An isoleucine lay at the center of the chosen site on a neutral zinc metallopeptidase from Pseudomonadota, with hydrophobic residues and histidines around it and an acidic patch to one side. A 68-residue minibinder covered it with its first and third helices.

Target: MKQSQSGGRRAPDAAAIEAIAIDTLNRLPAAFRAHLGAVVIRVTDFAEDAVLDELGIEDPFDLTGLYSGRPLGEKSVSDSGALPDIIHLYRRPILDEWIADGETLDRLVAHVLIHEVGHHFGLSDADMHALEDDAG

Starting binder: MSSEEAAELVIALMRFAAKEGGSDEESKRFSEELIEILRRENTPEVRKEIFFEFMRFLKERRREKARQ

The predicted pose of the binder on its target:
């Protein structure tokens, strides 16, 4: 275990994971950053039960991150349809994988972030909508 | 965003992910094979499958290296 870098006694907190994620976003290729626009990082210990249920996930440790292009509903439903996308990072599943993985936390958080962003952006909103509907 | 732009973004992100994960010759060769497939058939489904396969490969490579 890499005890010396984490202070030896405490697991990295949400702020540590957020800092790594923000650093990773800033290092993305410039053309990609231009397409991301305004993105909010939200770090919580686990995904909410409603999210897990919607995704058909029984074990909260199976979800390390989630890219959401939808508004936050409960915070601001104001006049703008241009609400920022949200990248969720789930701290406890990430730390669990980190302990098992042998990678640095920096690399693991970057991997989770890249996976969610790429998964989302690999399908343009127009192309993804048409594909998922199949009815169109 | 156009399909061409989406493909370019996926490719750029794959190469960035490989660099962040400590790329090796096998990872580089696999990424180029997947990129070639994407350039021949640039659909949303192929972009998604290519990216997912590559990220899964990188994750498995890291776990293998951790055991070595």
């Amino acid at each position: 275990m890499k005890q010396s870098q984490s202070g030896g006694r405490r697991a990295p907190d949400a702020a540590a994971i957020e800092a790594i994620a923000i650093d990773t976003l800033n290092r993305l290729p410039a053309a990609f950053r231009a397409h991301l626009g305004a993105v909010v990082i939200r770090v919580t210990d686990f995904a909410e039960d409603a999210v897990l249920d919607e995704l058909g996930i029984e074990d909260p440790f199976d979800l390390t991150g989630l890219y959401s292009g939808r508004p936050l509903g409960e915070k601001s439903v104001s006049d703008s349809g241009a609400l920022p996308d949200i990248i969720h990072l789930y701290r406890r599943p990430i730390l669990d994988e980190w302990i098992a993985d042998g990678e640095t936390l920096d690399r693991l958080v970057a991997h989770v972030l890249i996976h969610e962003v790429g998964h989302h952006f690999g399908l343009s909103d127009a192309d993804m909508h048409a594909l998922e509907d199949d009815a169109g | 965003m156009s399909s061409e732009e989406a493909a370019e973004l996926v490719i750029a992100l794959m190469r960035f992910a490989a660099k962040e994960g400590g790329s090796d010759e096998e990872s580089k060769r696999f990424s180029e094979e997947l990129i070639e497939i994407l350039r021949r058939e640039n659909t949303p489904e192929v972009r998604k499958e290519i990216f997912f396969e590559f990220m899964r490969f990188l994750k498995e490579r890291r776990r293998e290296k951790a055991r070595q």

All structures and binding effects here were model predictions, and experiments might show otherwise. Each design changed the template, meaning the best binder so far.

## Design 1: positions 51 and 59

Phe51Tyr and Lys59Tyr altered helix 3, where the phenylalanine had rested on target Ile114, His115 and Gly118 and the lysine had formed a salt bridge with target Glu97. The pair ranked worse. Tyr51 hydrogen-bonded to the target's Ile114 backbone but left His115, while Tyr59 only grazed Glu97. The new bond probably could not repay the lost packing and charge pairing.

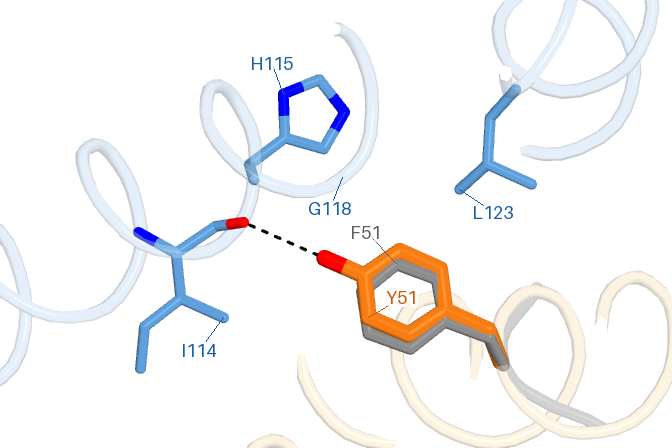
Phe51Tyr (old side chain gray, new orange) with target Ile114, His115, Gly118 and Leu123 (blue), the old binder overlaid on the new pose. In every panel, a dashed line is a polar contact in that particular model; only those that persist from model to model count as bonds in the text.

## Design 2: position 1

Met1Trp enlarged the binder's first residue, which had leaned on target His35. A predicted loss followed. The binder could not be placed reliably, leaving no contacts to explain it.

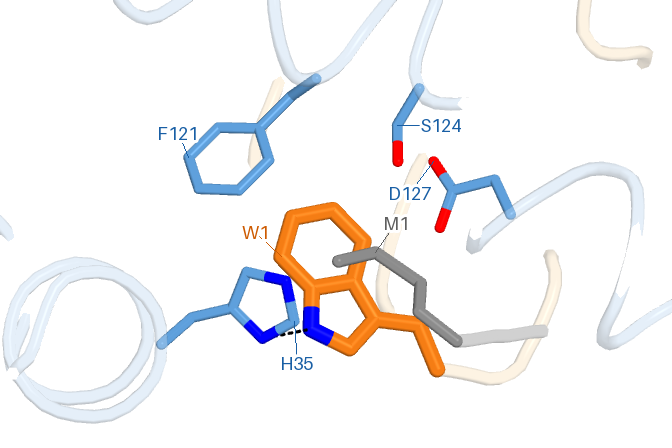
Met1Trp with target His35 and Phe121.

## Design 3: position 62

Arg62Met removed a helix 3 arginine that had formed salt bridges with target Asp101 and Glu103 and a hydrogen bond with His111. It ranked better and became the template. Met62 still lay against target Glu103 and His111, and binder Lys59, Arg63 and Ala66 gained packing against target His111, Asp101 and Gly102, respectively. A flexible nonpolar side chain may have let this end of the helix settle more closely.

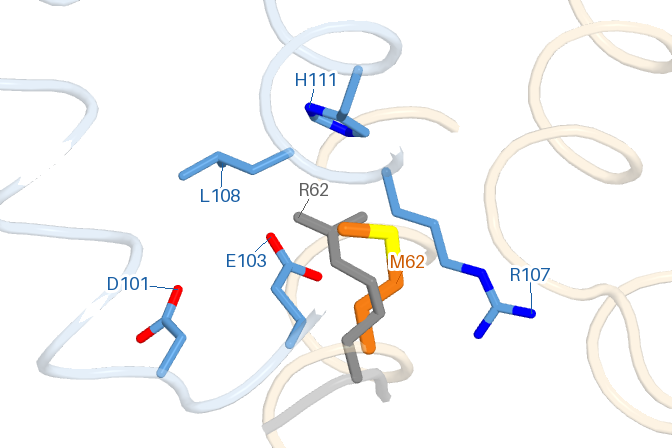
Arg62Met with target Asp101, Glu103 and His111.

## Design 4: position 41

Glu41Arg reversed the charge of a binder loop residue that had no lasting target contact. The predicted loss was large. Arg41 also stayed clear of the target, yet the binder shifted and its Ala66 left target Gly102. Direct contacts did not explain this result.

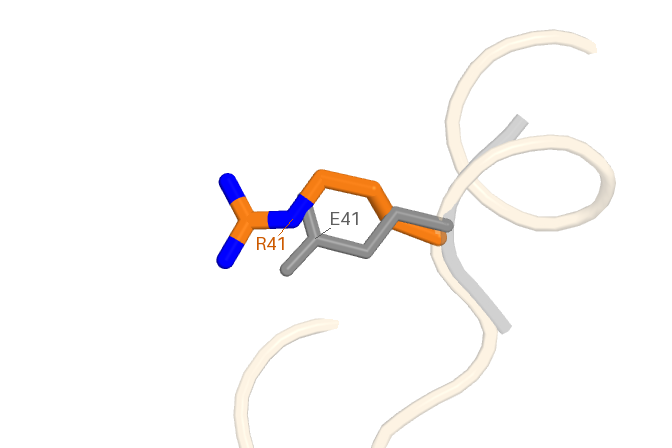
Glu41Arg, with no target residue near enough to draw.

## Design 5: positions 20 and 51

Glu20Asp shortened a helix 1 side chain that had paired with target Arg27 and touched Ile114, while Phe51Leu removed the ring over target Ile114, His115 and Gly118. This design ranked far worse, and no dependable binding arrangement emerged. Shorter reach at either position could have been responsible.

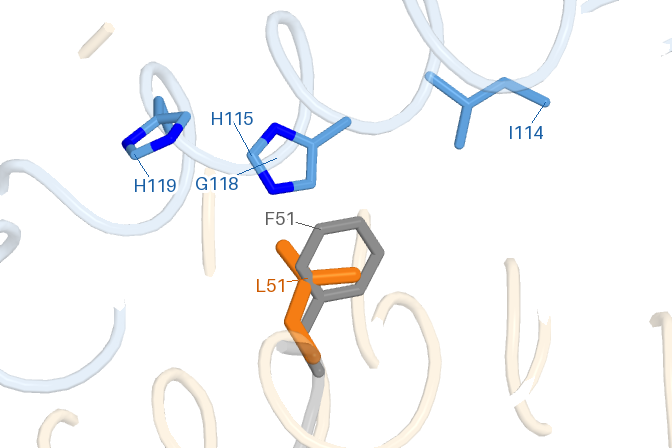
Phe51Leu overlaid on the earlier pose, with target Ile114, His115 and Gly118.

## Design 6: positions 16 and 58

Phe16Asn replaced a helix 1 ring nestled among target Thr24, Arg27, Leu28 and Ile114; Leu58Thr replaced a helix 3 residue that had brushed target His111. Together they brought a large predicted loss. The binder sat differently, with Thr58 on target Ile114 and Asn16 lacking a regular partner. A small polar amide was probably a poor substitute for the ring's broad nonpolar surface, although the changes were not separated.

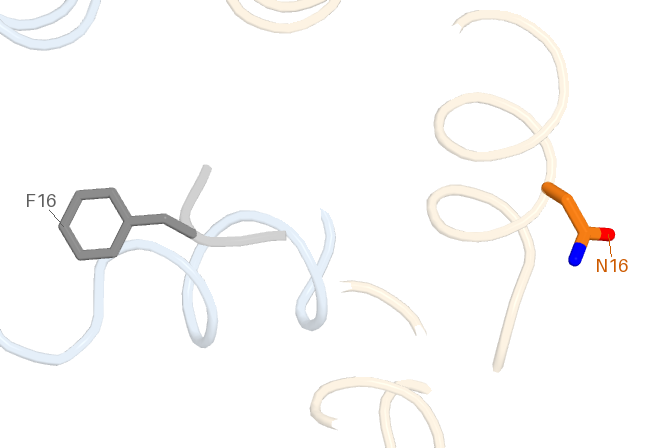
Phe16Asn, with the old binder overlaid on the new pose and no target residue near enough to draw.

## Design 7: position 59

Lys59Asn exchanged the lysine that had paired with target Glu97 and lain along His111. It ranked far worse. Asn59 scarcely reached either partner, although binder Pro44 gained contact with target Met128. Lysine apparently supplied both a long hydrocarbon stem for packing and a complementary charge.

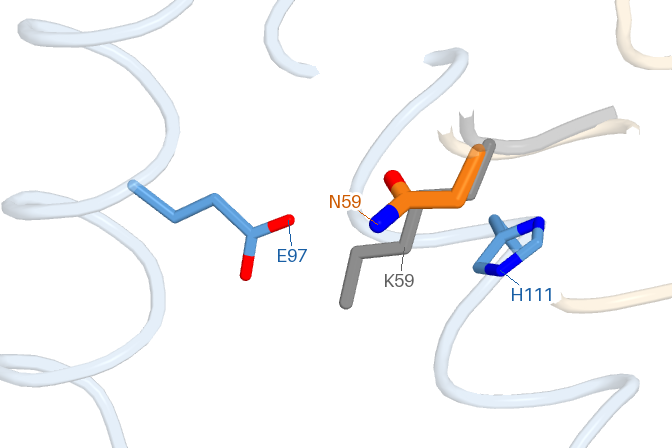
Lys59Asn with target Glu97 and His111.

## Design 8: position 48

Lys48Arg preserved the charge of a helix 3 residue that had only skimmed target Asp125. The result was a large predicted loss. Arg48 packed against target Leu123 and formed a salt bridge with Asp127, but the binder moved, and its Arg63 and Ala66 lost their packing against target Asp101 and Gly102. The new attraction may have drawn the helix out of position.

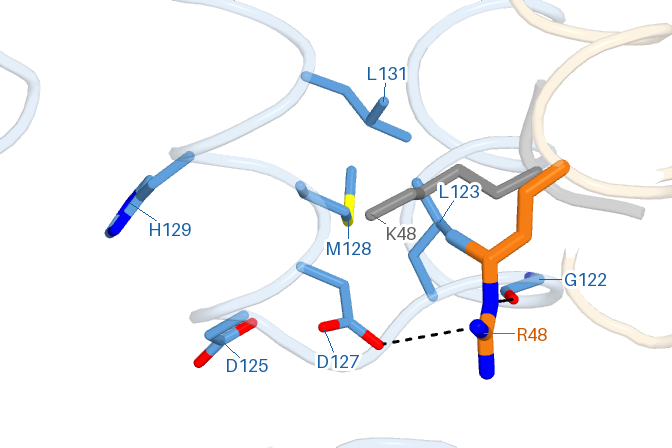
Lys48Arg with target Leu123, Asp125 and Asp127.

## Design 9: position 13

Leu13Tyr put a ring into helix 1 where leucine had fitted against target Phe32, Ile114 and Val117. The design ranked far worse. Tyr13 kept those partners, added target Leu28 and Gly118, and hydrogen-bonded to the Ile114 backbone. However, binder Phe16, Ala17 and Phe51 lost contact with target Thr24, Ile114 and His115, respectively, suggesting that the extra bulk wedged its neighbors away.

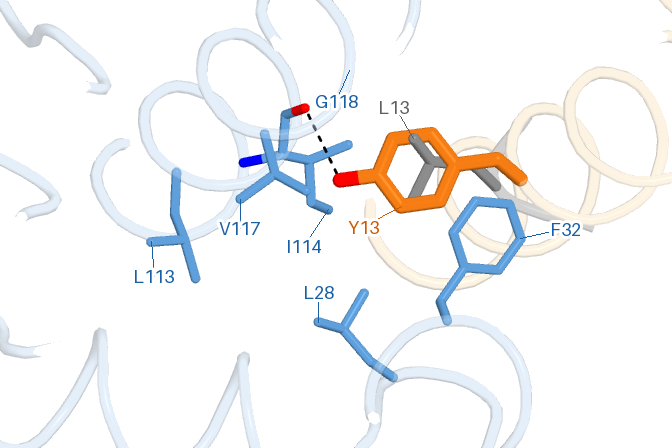
Leu13Tyr with target Leu28, Phe32, Ile114 and Val117.

## Design 10: positions 9 and 21

Leu9Tyr and Gly21Leu both altered helix 1. The leucine had contacted target Phe32, His35 and Phe121, while the glycine had hardly met target Arg107. A predicted gain made this the new template. Tyr9 lay against target Ala31, Phe32 and His35, hydrogen-bonding to the histidine, and Leu21 reached target Arg107, Ala110, His111 and Ile114. Filling vacant space, adding the hydrogen bond, or both could have helped.

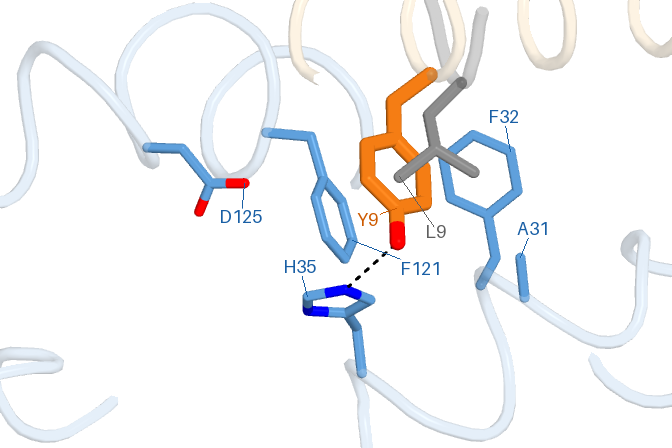
Leu9Tyr with target Ala31, Phe32 and His35.

## Design 11: positions 1 and 66

Met1Leu and Ala66Tyr changed the binder's ends, where methionine had grazed target His35 and alanine had rested on Gly102 and Glu103. The combination ranked worse. Leu1 reached target Leu72 and Asp125, Tyr66 found no new partners, and binder Leu21 left target Ala110. These contacts offered no clear explanation.

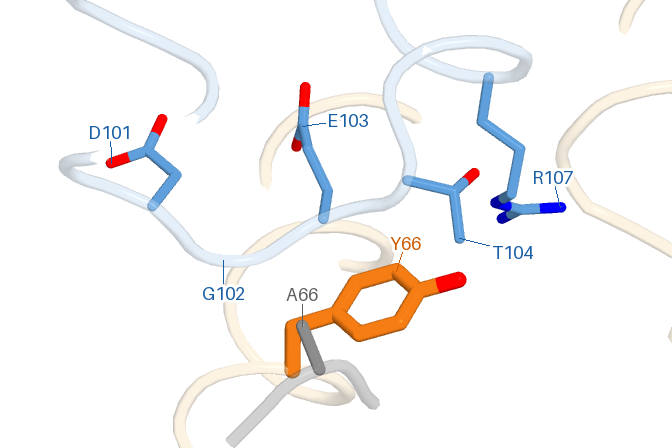
Ala66Tyr with target Gly102 and Glu103.

## Design 12: positions 9 and 13

Tyr9Leu removed the tyrosine bonded to target His35, and Leu13Trp enlarged the residue facing target Phe32, Ile114 and Val117. A large predicted loss resulted. Leu9 packed without the hydrogen bond and Trp13 spread to target Leu28 and Gly118, while binder Phe16, Ala17 and Leu21 each lost some packing. The resemblance to Leu13Tyr suggested crowding, though the reversion may have contributed.

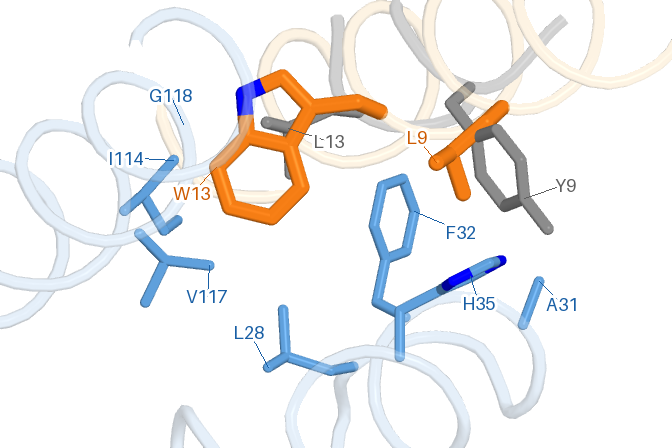
Leu13Trp and Tyr9Leu with target Phe32, His35, Ile114 and Val117.

## Design 13: positions 13 and 47

Leu13Glu replaced the same leucine beside target Phe32, Ile114 and Val117, and Arg47His changed a helix 3 residue with no persistent contact in the template. The pair ranked far worse and yielded no trustworthy placement. The cost of burying a charge among hydrophobic residues was a plausible cause, but was not isolated.

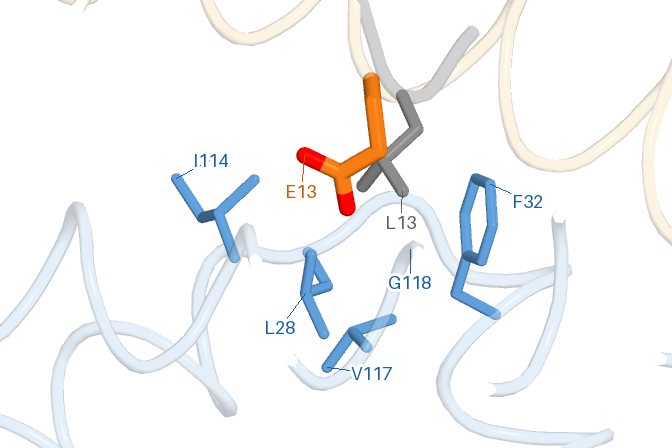
Leu13Glu overlaid on the earlier pose, with target Phe32, Ile114 and Val117.

## Design 14: position 6

Ala6Lys lengthened a helix 1 residue that had lacked a steady target partner. The ranking was essentially unchanged, and the template stayed. Lys6 reached target Gly122 while binder Leu21 left target Ala110, perhaps an even trade.

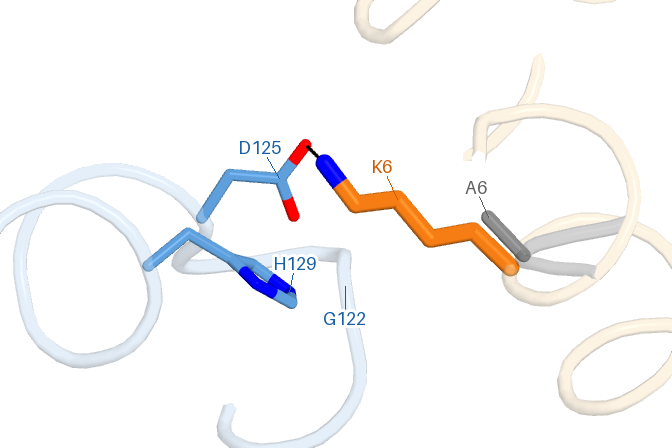
Ala6Lys with target Gly122, Asp125 and His129.

## Design 15: positions 13 and 59

Leu13Trp and Lys59Val replaced the leucine against target Phe32, Ile114 and Val117 and the lysine at target Glu97 and His111. They produced a large predicted loss, with the binder's position left uncertain. Crowding by tryptophan and the missing lysine charge were both plausible reasons, given the earlier single changes.

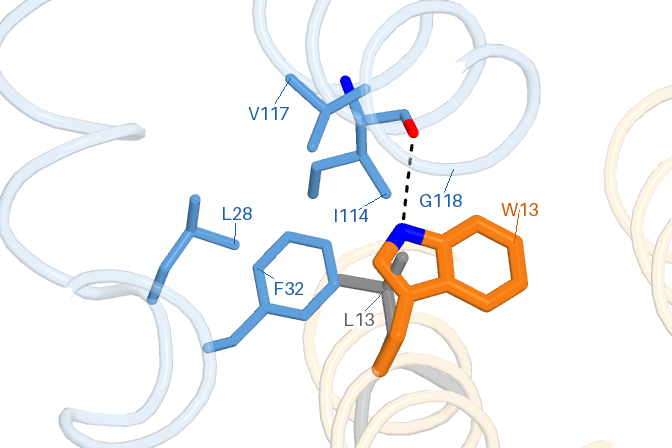
Leu13Trp with target Leu28, Phe32, Ile114 and Val117.

## Design 16: positions 16 and 51

Phe16Tyr and Phe51Tyr added hydroxyls to two rings flanking target Ile114. The first had also touched target Thr24, Arg27, Leu28 and Pro29, and the second His115 and Gly118. This design ranked worse. The tyrosines hydrogen-bonded to the target backbone at Arg27 and Ile114, respectively, but packing thinned at both rings and at binder Ala17 and Leu21. Accommodating the hydroxyls may have loosened the nonpolar fit.

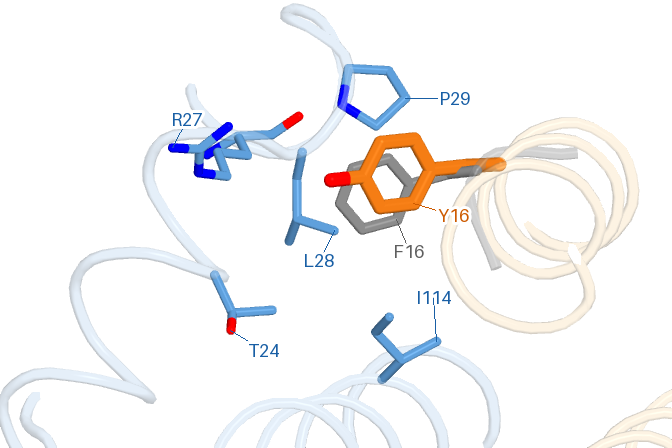
Phe16Tyr with target Thr24, Arg27, Leu28, Pro29 and Ile114.

## What the predictions favored

Design 10, carrying Leu9Tyr, Gly21Leu and Arg62Met, was the best overall and ranked far better than the start, with a confidently predicted interface.

Final binder: MSSEEAAEYVIALMRFAAKELGSDEESKRFSEELIEILRRENTPEVRKEIFFEFMRFLKERMREKARQ

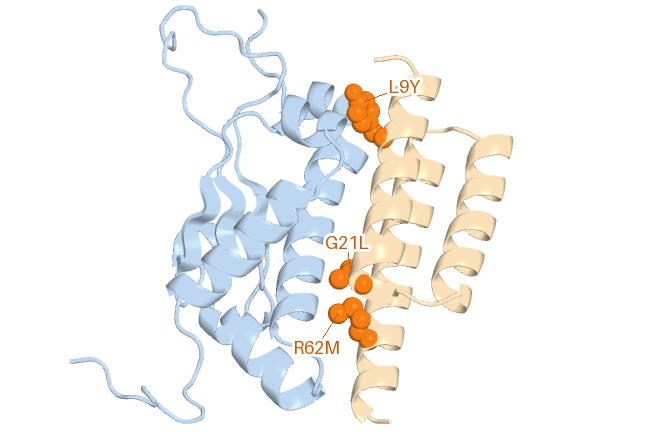
The final complex, with the target pale blue, the binder pale orange and side chains differing from the start as orange spheres.

The predictions favored a close nonpolar fit around target Ile114, supplied by binder Leu13, Phe16, Ala17, Leu21, Phe51 and Met55. Position 13 suited a medium aliphatic side chain. Positions 16 and 51 fared best with phenylalanine, although neither was changed alone, and Leu21 shared its gain with Tyr9, which hydrogen-bonded to target His35.

Toward the edges, the preferred binder had a long positive side chain at 59 for target Glu97 and an uncharged methionine at 62 against target His111. It also retained salt bridges from its Glu20 to target Arg27 and from its Arg63 to target Glu97 and Asp101.

The predictions argued against bulk or charge at binder position 13, hydroxyls on the central rings, shortening Lys59, and arginine at 41 or 48. New hydrogen bonds or salt bridges brought no predicted gain where they came at the expense of the surrounding packing.